# Substitutions in a minibinder against YfaZ

The target was YfaZ from Oceanospirillum.

Target sequence: MKRIALAAVCASMVATAQAATVDLNINNDTVRAEYDAPLPQNRLSVSVGGLYHEENSATTTLAMVGAHTQEDTATYSMGVGGKGYWLNATGSVSGLALGLGVQGSVSIPQIPQVRVGGHFYYAPRVISFGDIDGLSDLEVRGYYQLLKDADVYLGYRKLGVDVGSNSDDLESGFNVGFVMHF

Starting binder: EETDREAQEVAAVLVGLASFLQSISDKNDDNDDERDRRRARIDIFLEAAMNLLQLKQQQQQARR

Here is the predicted structure of the unmutated complex.
Amino acid sequence: MKRIALAAVCASMVATAQAATVDLNINNDTVRAEYDAPLPQNRLSVSVGGLYHEENSATTTLAMVGAHTQEDTATYSMGVGGKGYWLNATGSVSGLALGLGVQGSVSIPQIPQVRVGGHFYYAPRVISFGDIDGLSDLEVRGYYQLLKDADVYLGYRKLGVDVGSNSDDLESGFNVGFVMHF
Amino acid sequence: EETDREAQEVAAVLVGLASFLQSISDKNDDNDDERDRRRARIDIFLEAAMNLLQLKQQQQQARR
Repeated sequence: MKRIALAAVCASMVATAQAATVDLNINNDTVRAEYDAPLPQNRLSVSVGGLYHEENSATTTLAMVGAHTQEDTATYSMGVGGKGYWLNATGSVSGLALGLGVQGSVSIPQIPQVRVGGHFYYAPRVISFGDIDGLSDLEVRGYYQLLKDADVYLGYRKLGVDVGSNSDDLESGFNVGFVMHF
Repeated sequence: EETDREAQEVAAVLVGLASFLQSISDKNDDNDDERDRRRARIDIFLEAAMNLLQLKQQQQQARR
């Protein structure tokens, strides 16, 4: 049932969007999915995603909604923007962080199937709410184009969240993923 | 025919990447429950990726 519901959500997103992407990702403790679609006429894109983290006695759900500029050429893609992170975790921990940052990628001229890219978003305390006092989100990825419309990647992410005087990484380490372009 | 080959290629690559990820991320204190959850996440990831491929093929057919 849960697998059918996830597929149905993905299908609904694809049926309504042009030039959108769906990005699926896993590591040892998390699964995440993100949908990114361009808005007409504005060189802007919006993203919606979710992350589920589970480790022994604790679970965390993270919803992400963002908007960013989109500047594309044959060799690079780049954008600046913001991303909202809505966290809910075990122990009645919840909060919202509004990160600002950048993202982008560049193709390798000698190996056009390969791209290197990533993102960095940072939410200082003044725009972090609830139980969250700050958030930093850094990821680097190496992509390989398997099909005309599909990539795989290996990445490394450090997603840190400050709660009170404590800091903890919701994700820190290597991950793998799959991107479908619609 | 071509679509079956493409799906098999993607599945093989994703299985290989997931196996590689487990190899470099193994921890000494894993228990059976943690291993089962990791396997379930990998299975969900693979199933979702294959479903996206099928949706893309349906989109291409509908545009014809």

All structures and binding outcomes here came from computational prediction, not from experiment.

## Step 1: K56E

Lys56, in the binder's second helix, formed a salt bridge with target Asp149, hydrogen-bonded to the His181 backbone and packed against Met180 and Phe182. The K56E variant showed reduced predicted binding. Glutamate kept the packing but lost both polar bonds, and its negative charge probably repelled Asp149. The starting binder remained the parent sequence, the best design so far.

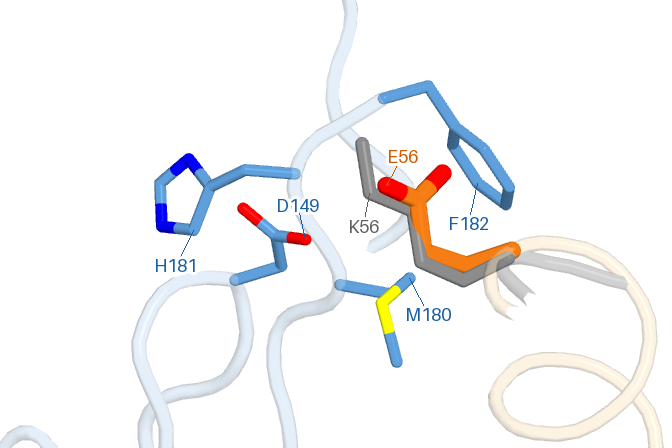
K56E beside target Asp149, Met180, His181 and Phe182, with the old side chain gray, the new one orange and target residues blue. These views use one predicted model apiece and draw its polar contacts as dashes; a bond that most other predictions lack is treated as absent in the text.

## Step 2: L21I+L52D

Binder Leu21, in the first helix, touched target Ile26, Asn27, Phe174, Asn175 and Val176, while Leu52, in the second, touched Val22, Leu24, Phe178, Met180 and Phe182. With L21I+L52D, the binder was expected to bind far less tightly. No reliable binding arrangement emerged. Burying aspartate among hydrophobic residues was a plausible cause, though neither substitution was tested alone.

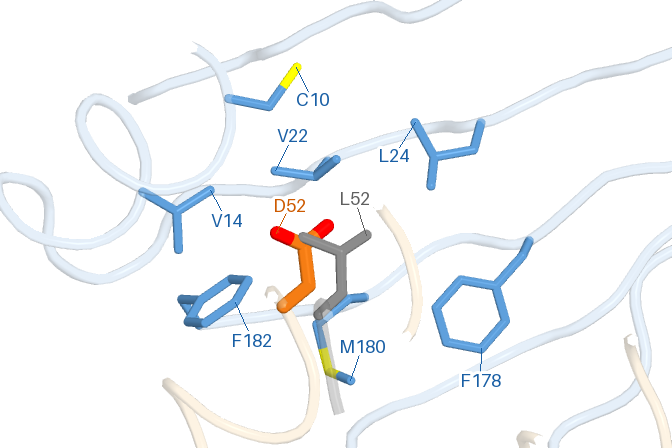
L52D with target Val22, Leu24, Phe178, Met180 and Phe182.

## Step 3: L21K

This step changed only binder Leu21, which lay across target Ile26, Asn27 and Phe174 through Val176. Once L21K was introduced, the modelled interaction weakened greatly. Lysine hydrogen-bonded to target Asn28 and the Phe174 backbone but packed only against Phe174. The new bonds apparently could not offset lost packing and a charge in a largely nonpolar site.

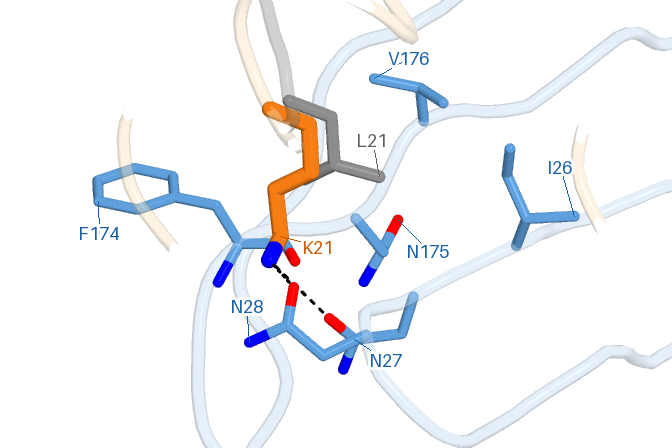
L21K with target Ile26, Asn27, Asn28 and Phe174 through Val176.

## Step 4: E47W+A49R

In the binder's second helix, Glu47 had no consistent partner and Ala49 rested on target Phe178. Relative to the parent sequence, predicted binding deteriorated sharply, and the binder could not be placed with confidence. Arginine may have been too large and polar for the space beside Phe178, but tryptophan could also have contributed.

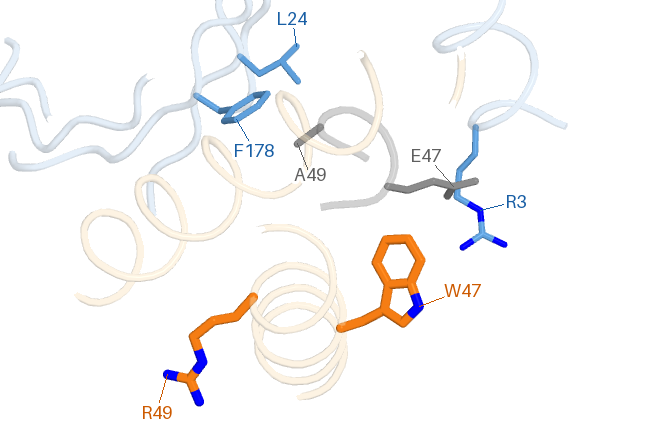
E47W+A49R overlaid on the earlier design's pose, with target Arg3, Leu24 and Phe178.

## Step 5: L17K+L53R

Binder Leu17, in the first helix, contacted target Val152 and Val176, and Leu53, in the second, contacted Met180. With L17K+L53R, the binder's predicted hold loosened greatly. The complex had no dependable geometry. Both substitutions brought charge to hydrophobic contacts, so either could have been responsible.

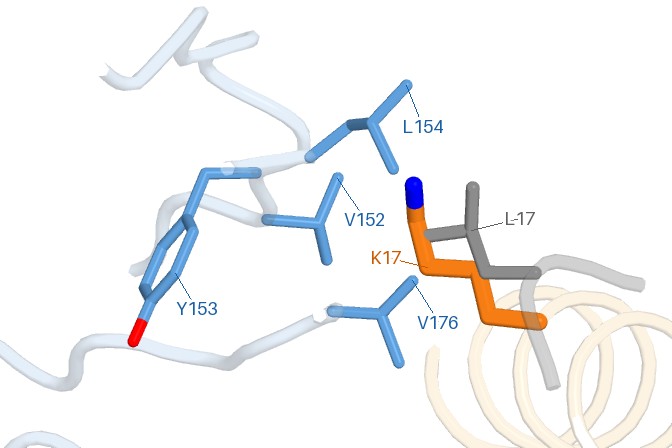
L17K with target Val152, Tyr153, Leu154 and Val176.

## Step 6: L14M

Leu14, in the binder's first helix, packed against target Phe178. The L14M variant showed reduced binding in the prediction. Methionine still reached Phe178, so the contacts offered no clear explanation; leucine's compact, branched shape may simply have fitted better.

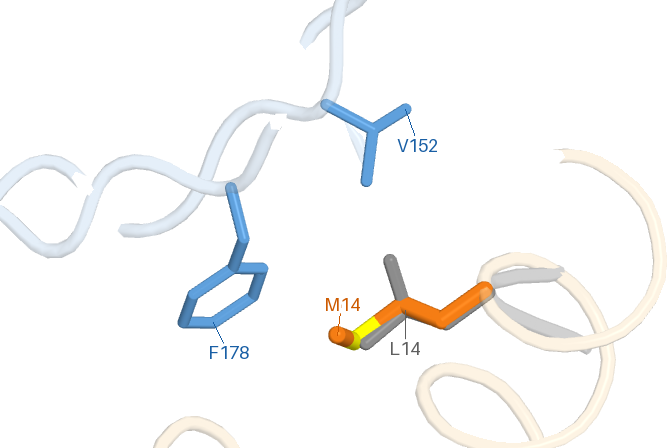
L14M with target Val152 and Phe178.

## Step 7: K27Y+Q59Y

Lys27, in the binder's loop, had no lasting contact, and Gln59, in its second helix, grazed target Phe182. With K27Y+Q59Y, the binder was expected to bind less tightly. Tyr27 found no partner, and Tyr59 only brushed target Val14, Ala15, Ala17, Gln18 and Phe182. Neither ring packed firmly, but the reason for the decline was unclear.

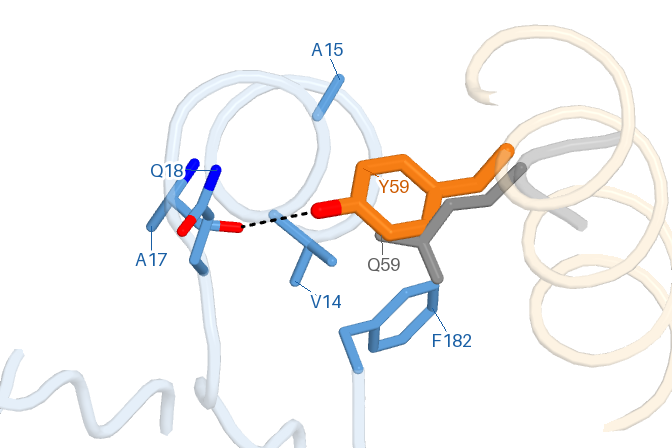
Q59Y with target Val14, Ala15, Ala17, Gln18 and Phe182.

## Step 8: K27M

Binder Lys27, without a steady partner, was now replaced alone. Once K27M was introduced, the computed interaction weakened. Methionine made no stable contact either, and binder Leu21 lost touch with target Asn175. Removing a positive charge near acidic target residues may have mattered, here and in the previous step.

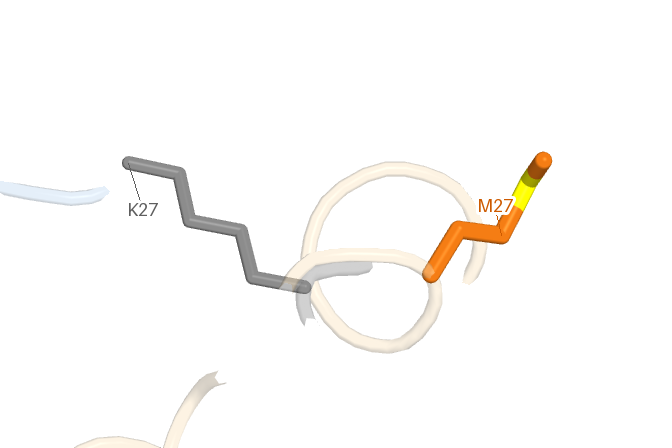
K27M with the old binder overlaid on the new pose and no target residue near enough to draw.

## Step 9: L21P

Proline replaced binder Leu21, which bridged target Ile26 and Asn27 to Phe174 through Val176. Compared with the parent sequence, predicted binding deteriorated severely. Pro21 made a backbone hydrogen bond to target Asn28 but packed only against Asn27 and Val176. Its short reach and tendency to distort helices probably both counted against it.

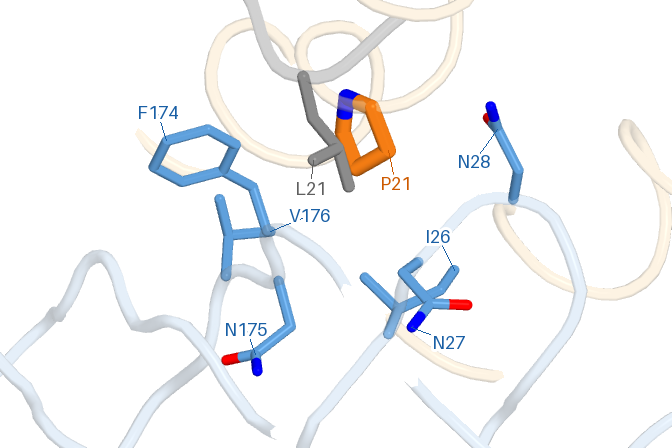
L21P with target Ile26, Asn27, Asn28 and Phe174 through Val176.

## Step 10: L14F+L53M

Binder Leu14 touched target Phe178, and Leu53 touched Met180. With L14F+L53M, the modelled hold on the target loosened greatly. Phe14 left Phe178 for Val176 and Gly177, while Met53 touched both Phe178 and Met180. The substitutions could not be separated, but the result was consistent with a need for leucine's shape at position 14.

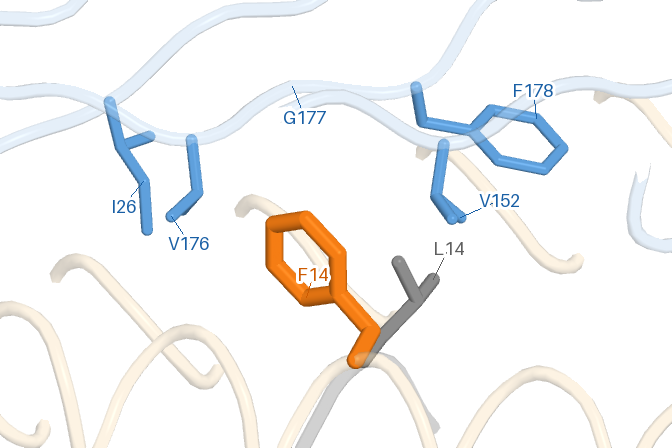
L14F with target Ile26, Val152, Val176, Gly177 and Phe178.

## Step 11: L21A+L55V

Binder Leu21 covered the target patch around Ile26 and Val176, and Leu55, in the second helix, rested on Phe182. The L21A+L55V variant showed greatly reduced predicted binding. Ala21 reached only target Asn175, and binder Ser25 lost its hydrogen bond to Asn28, whereas Val55 kept Phe182 and added Ala11. Lost packing at position 21 seemed the likelier cause, though it was not isolated.

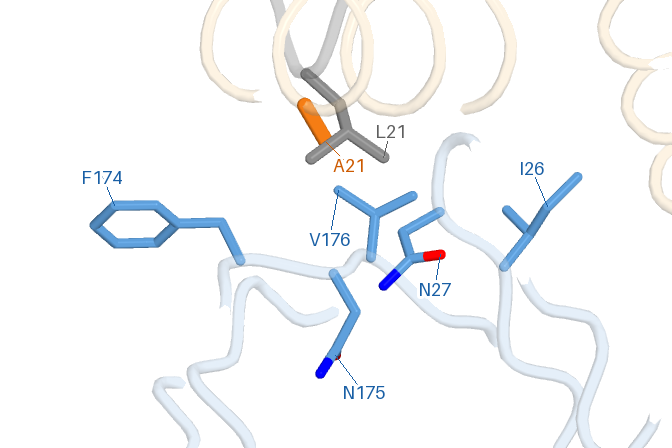
L21A with target Ile26, Asn27 and Phe174 through Val176.

## Step 12: E9L

Glu9, in the binder's first helix, had no regular contact with the target. With E9L, the binder was expected to bind more tightly. Leucine lightly touched target Leu146 and Leu147, probably extending the hydrophobic surface while removing a charge from its edge. This variant became the parent sequence.

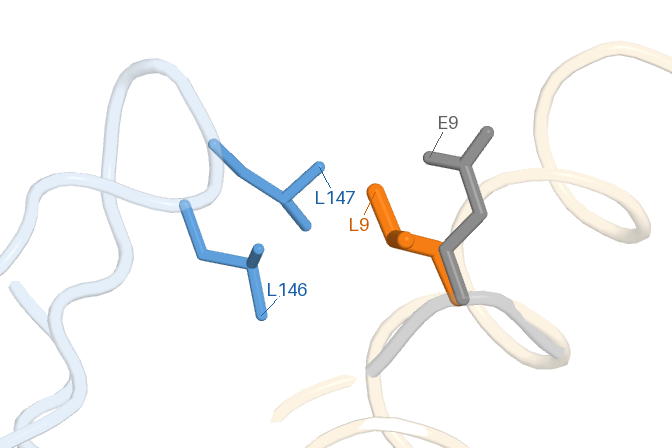
E9L with target Leu146 and Leu147.

## Step 13: V13T+D26A

Val13, in the binder's first helix, packed against target Leu146 and Val152, while Asp26, in its loop, had no steady partner. Once V13T+D26A was introduced, the predicted interaction strengthened. Threonine, shaped much like valine, kept both contacts. Ala26 grazed target Asn28, and binder Ser25 gained a backbone hydrogen bond to that residue. Removing a negative charge near target Asp29 may have helped, but neither substitution could be credited alone. Both joined E9L in the parent sequence.

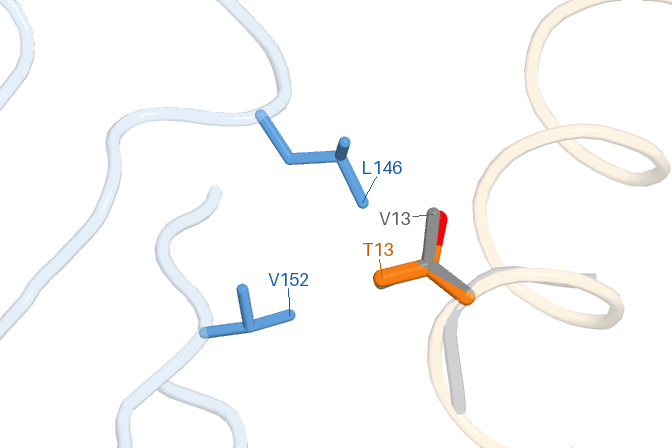
V13T with target Leu146 and Val152.

## Step 14: A26L

The binder's new Ala26 made only glancing contact with target Asn28. Relative to the parent sequence, predicted binding with A26L was essentially unchanged. Leucine found no partner and the backbone bond from binder Ser25 disappeared, suggesting that neither contact with Asn28 was essential. Alanine was retained.

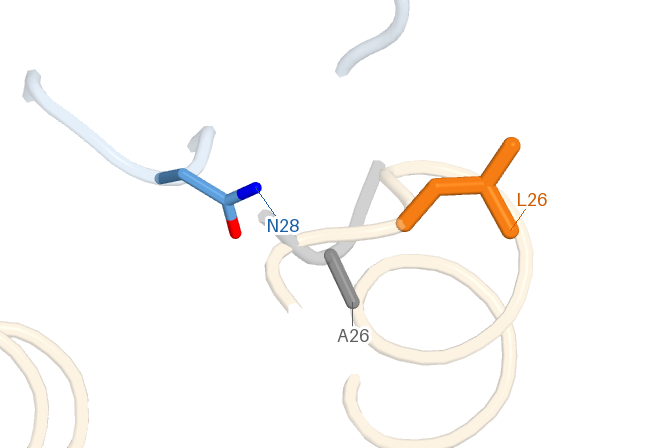
A26L with target Asn28.

## Step 15: L21Q

Binder Leu21 still lay against target Ile26, Asn27 and Phe174 through Val176. With L21Q, the predicted hold stayed about the same. Glutamine kept all that packing except with Ile26 and hydrogen-bonded to target Asn28 and the Phe174 backbone. Lysine had made similar bonds in the earlier parent sequence, so glutamine's neutrality and fuller packing probably made the difference. Leucine was kept.

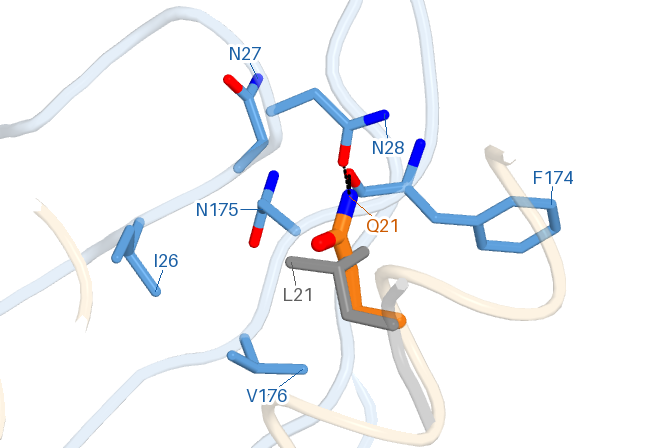
L21Q with target Ile26, Asn27, Asn28 and Phe174 through Val176.

## Step 16: I24L+S25N

At the end of the binder's first helix, Ile24 touched target Phe174 and Ser25 made its backbone bond to Asn28. The I24L+S25N variant showed roughly unchanged predicted binding. The new leucine still touched Phe174, while the asparagine packed against Asn28 and bonded to the Phe174 backbone. These contacts were apparently comparable, and the pair was not adopted.

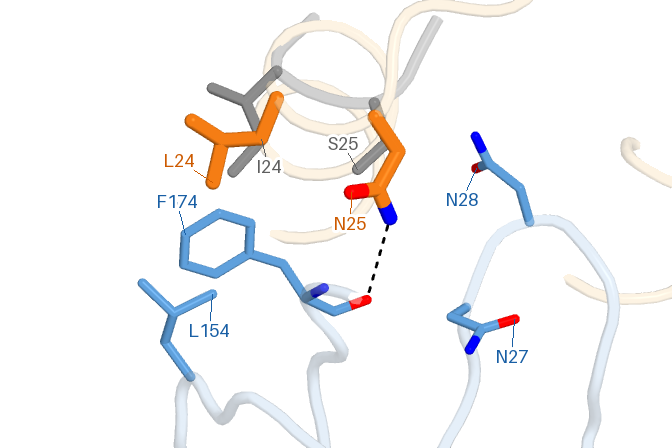
I24L+S25N with target Asn27, Asn28, Leu154 and Phe174.

## Step 17: I42A+L55M

In the binder's second helix, Ile42 skimmed target Ile26, and Leu55 packed against Ala11 and Phe182. With I42A+L55M, the binder was expected to bind about as tightly. Ala42 still skimmed Ile26, and Met55 exchanged Phe182 for target Val14, suggesting some tolerance at both positions. The parent sequence was retained.

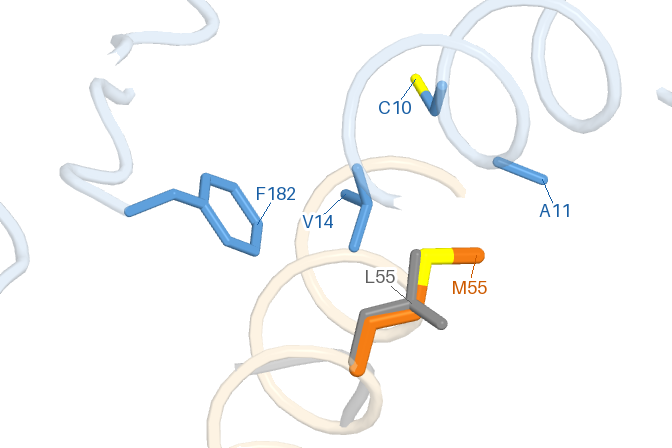
L55M with target Cys10, Ala11, Val14 and Phe182.

## What the predictions favored

The best design carried E9L+V13T+D26A, with a confidently modelled interface and better predicted binding than the starting binder.

Final sequence: EETDREAQLVAATLVGLASFLQSISAKNDDNDDERDRRRARIDIFLEAAMNLLQLKQQQQQARR

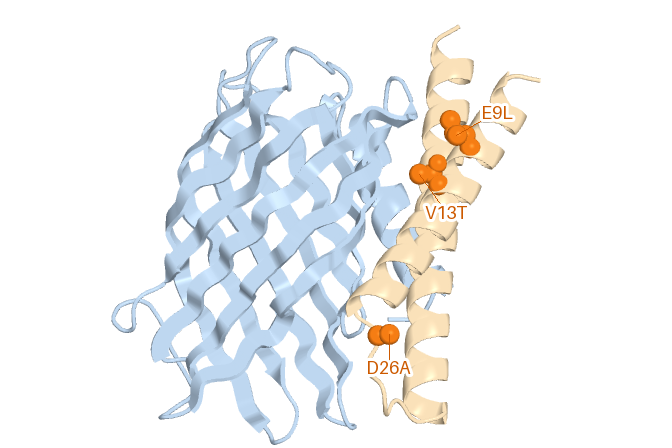
The final complex, with the target pale blue, the binder pale orange and side chains differing from the start as orange spheres.

The predictions favored a hydrophobic binder face across the target's strands. Binder Val10, Leu14, Phe45, Ala49 and Leu52 surrounded target Phe178, with Leu17 on Val152 and Val176 and Leu53 on Met180. Leucine was preferred at position 14, and it helped at position 9, beside target Leu146. Position 21 suited an uncharged side chain with enough reach to pack broadly, either leucine or glutamine.

Around this core, the predictions favored complementary charges: binder Lys56 against target Asp149, and probably Lys27, which formed salt bridges with target Asp29 and Glu55 in the final model. Binder positions 24, 25, 26, 42 and 55 tolerated the alternatives tried in the later steps. The features to avoid were an acid at position 56, lysine or proline at 21 and, judging from paired substitutions, alanine at 21 or charges within the hydrophobic face.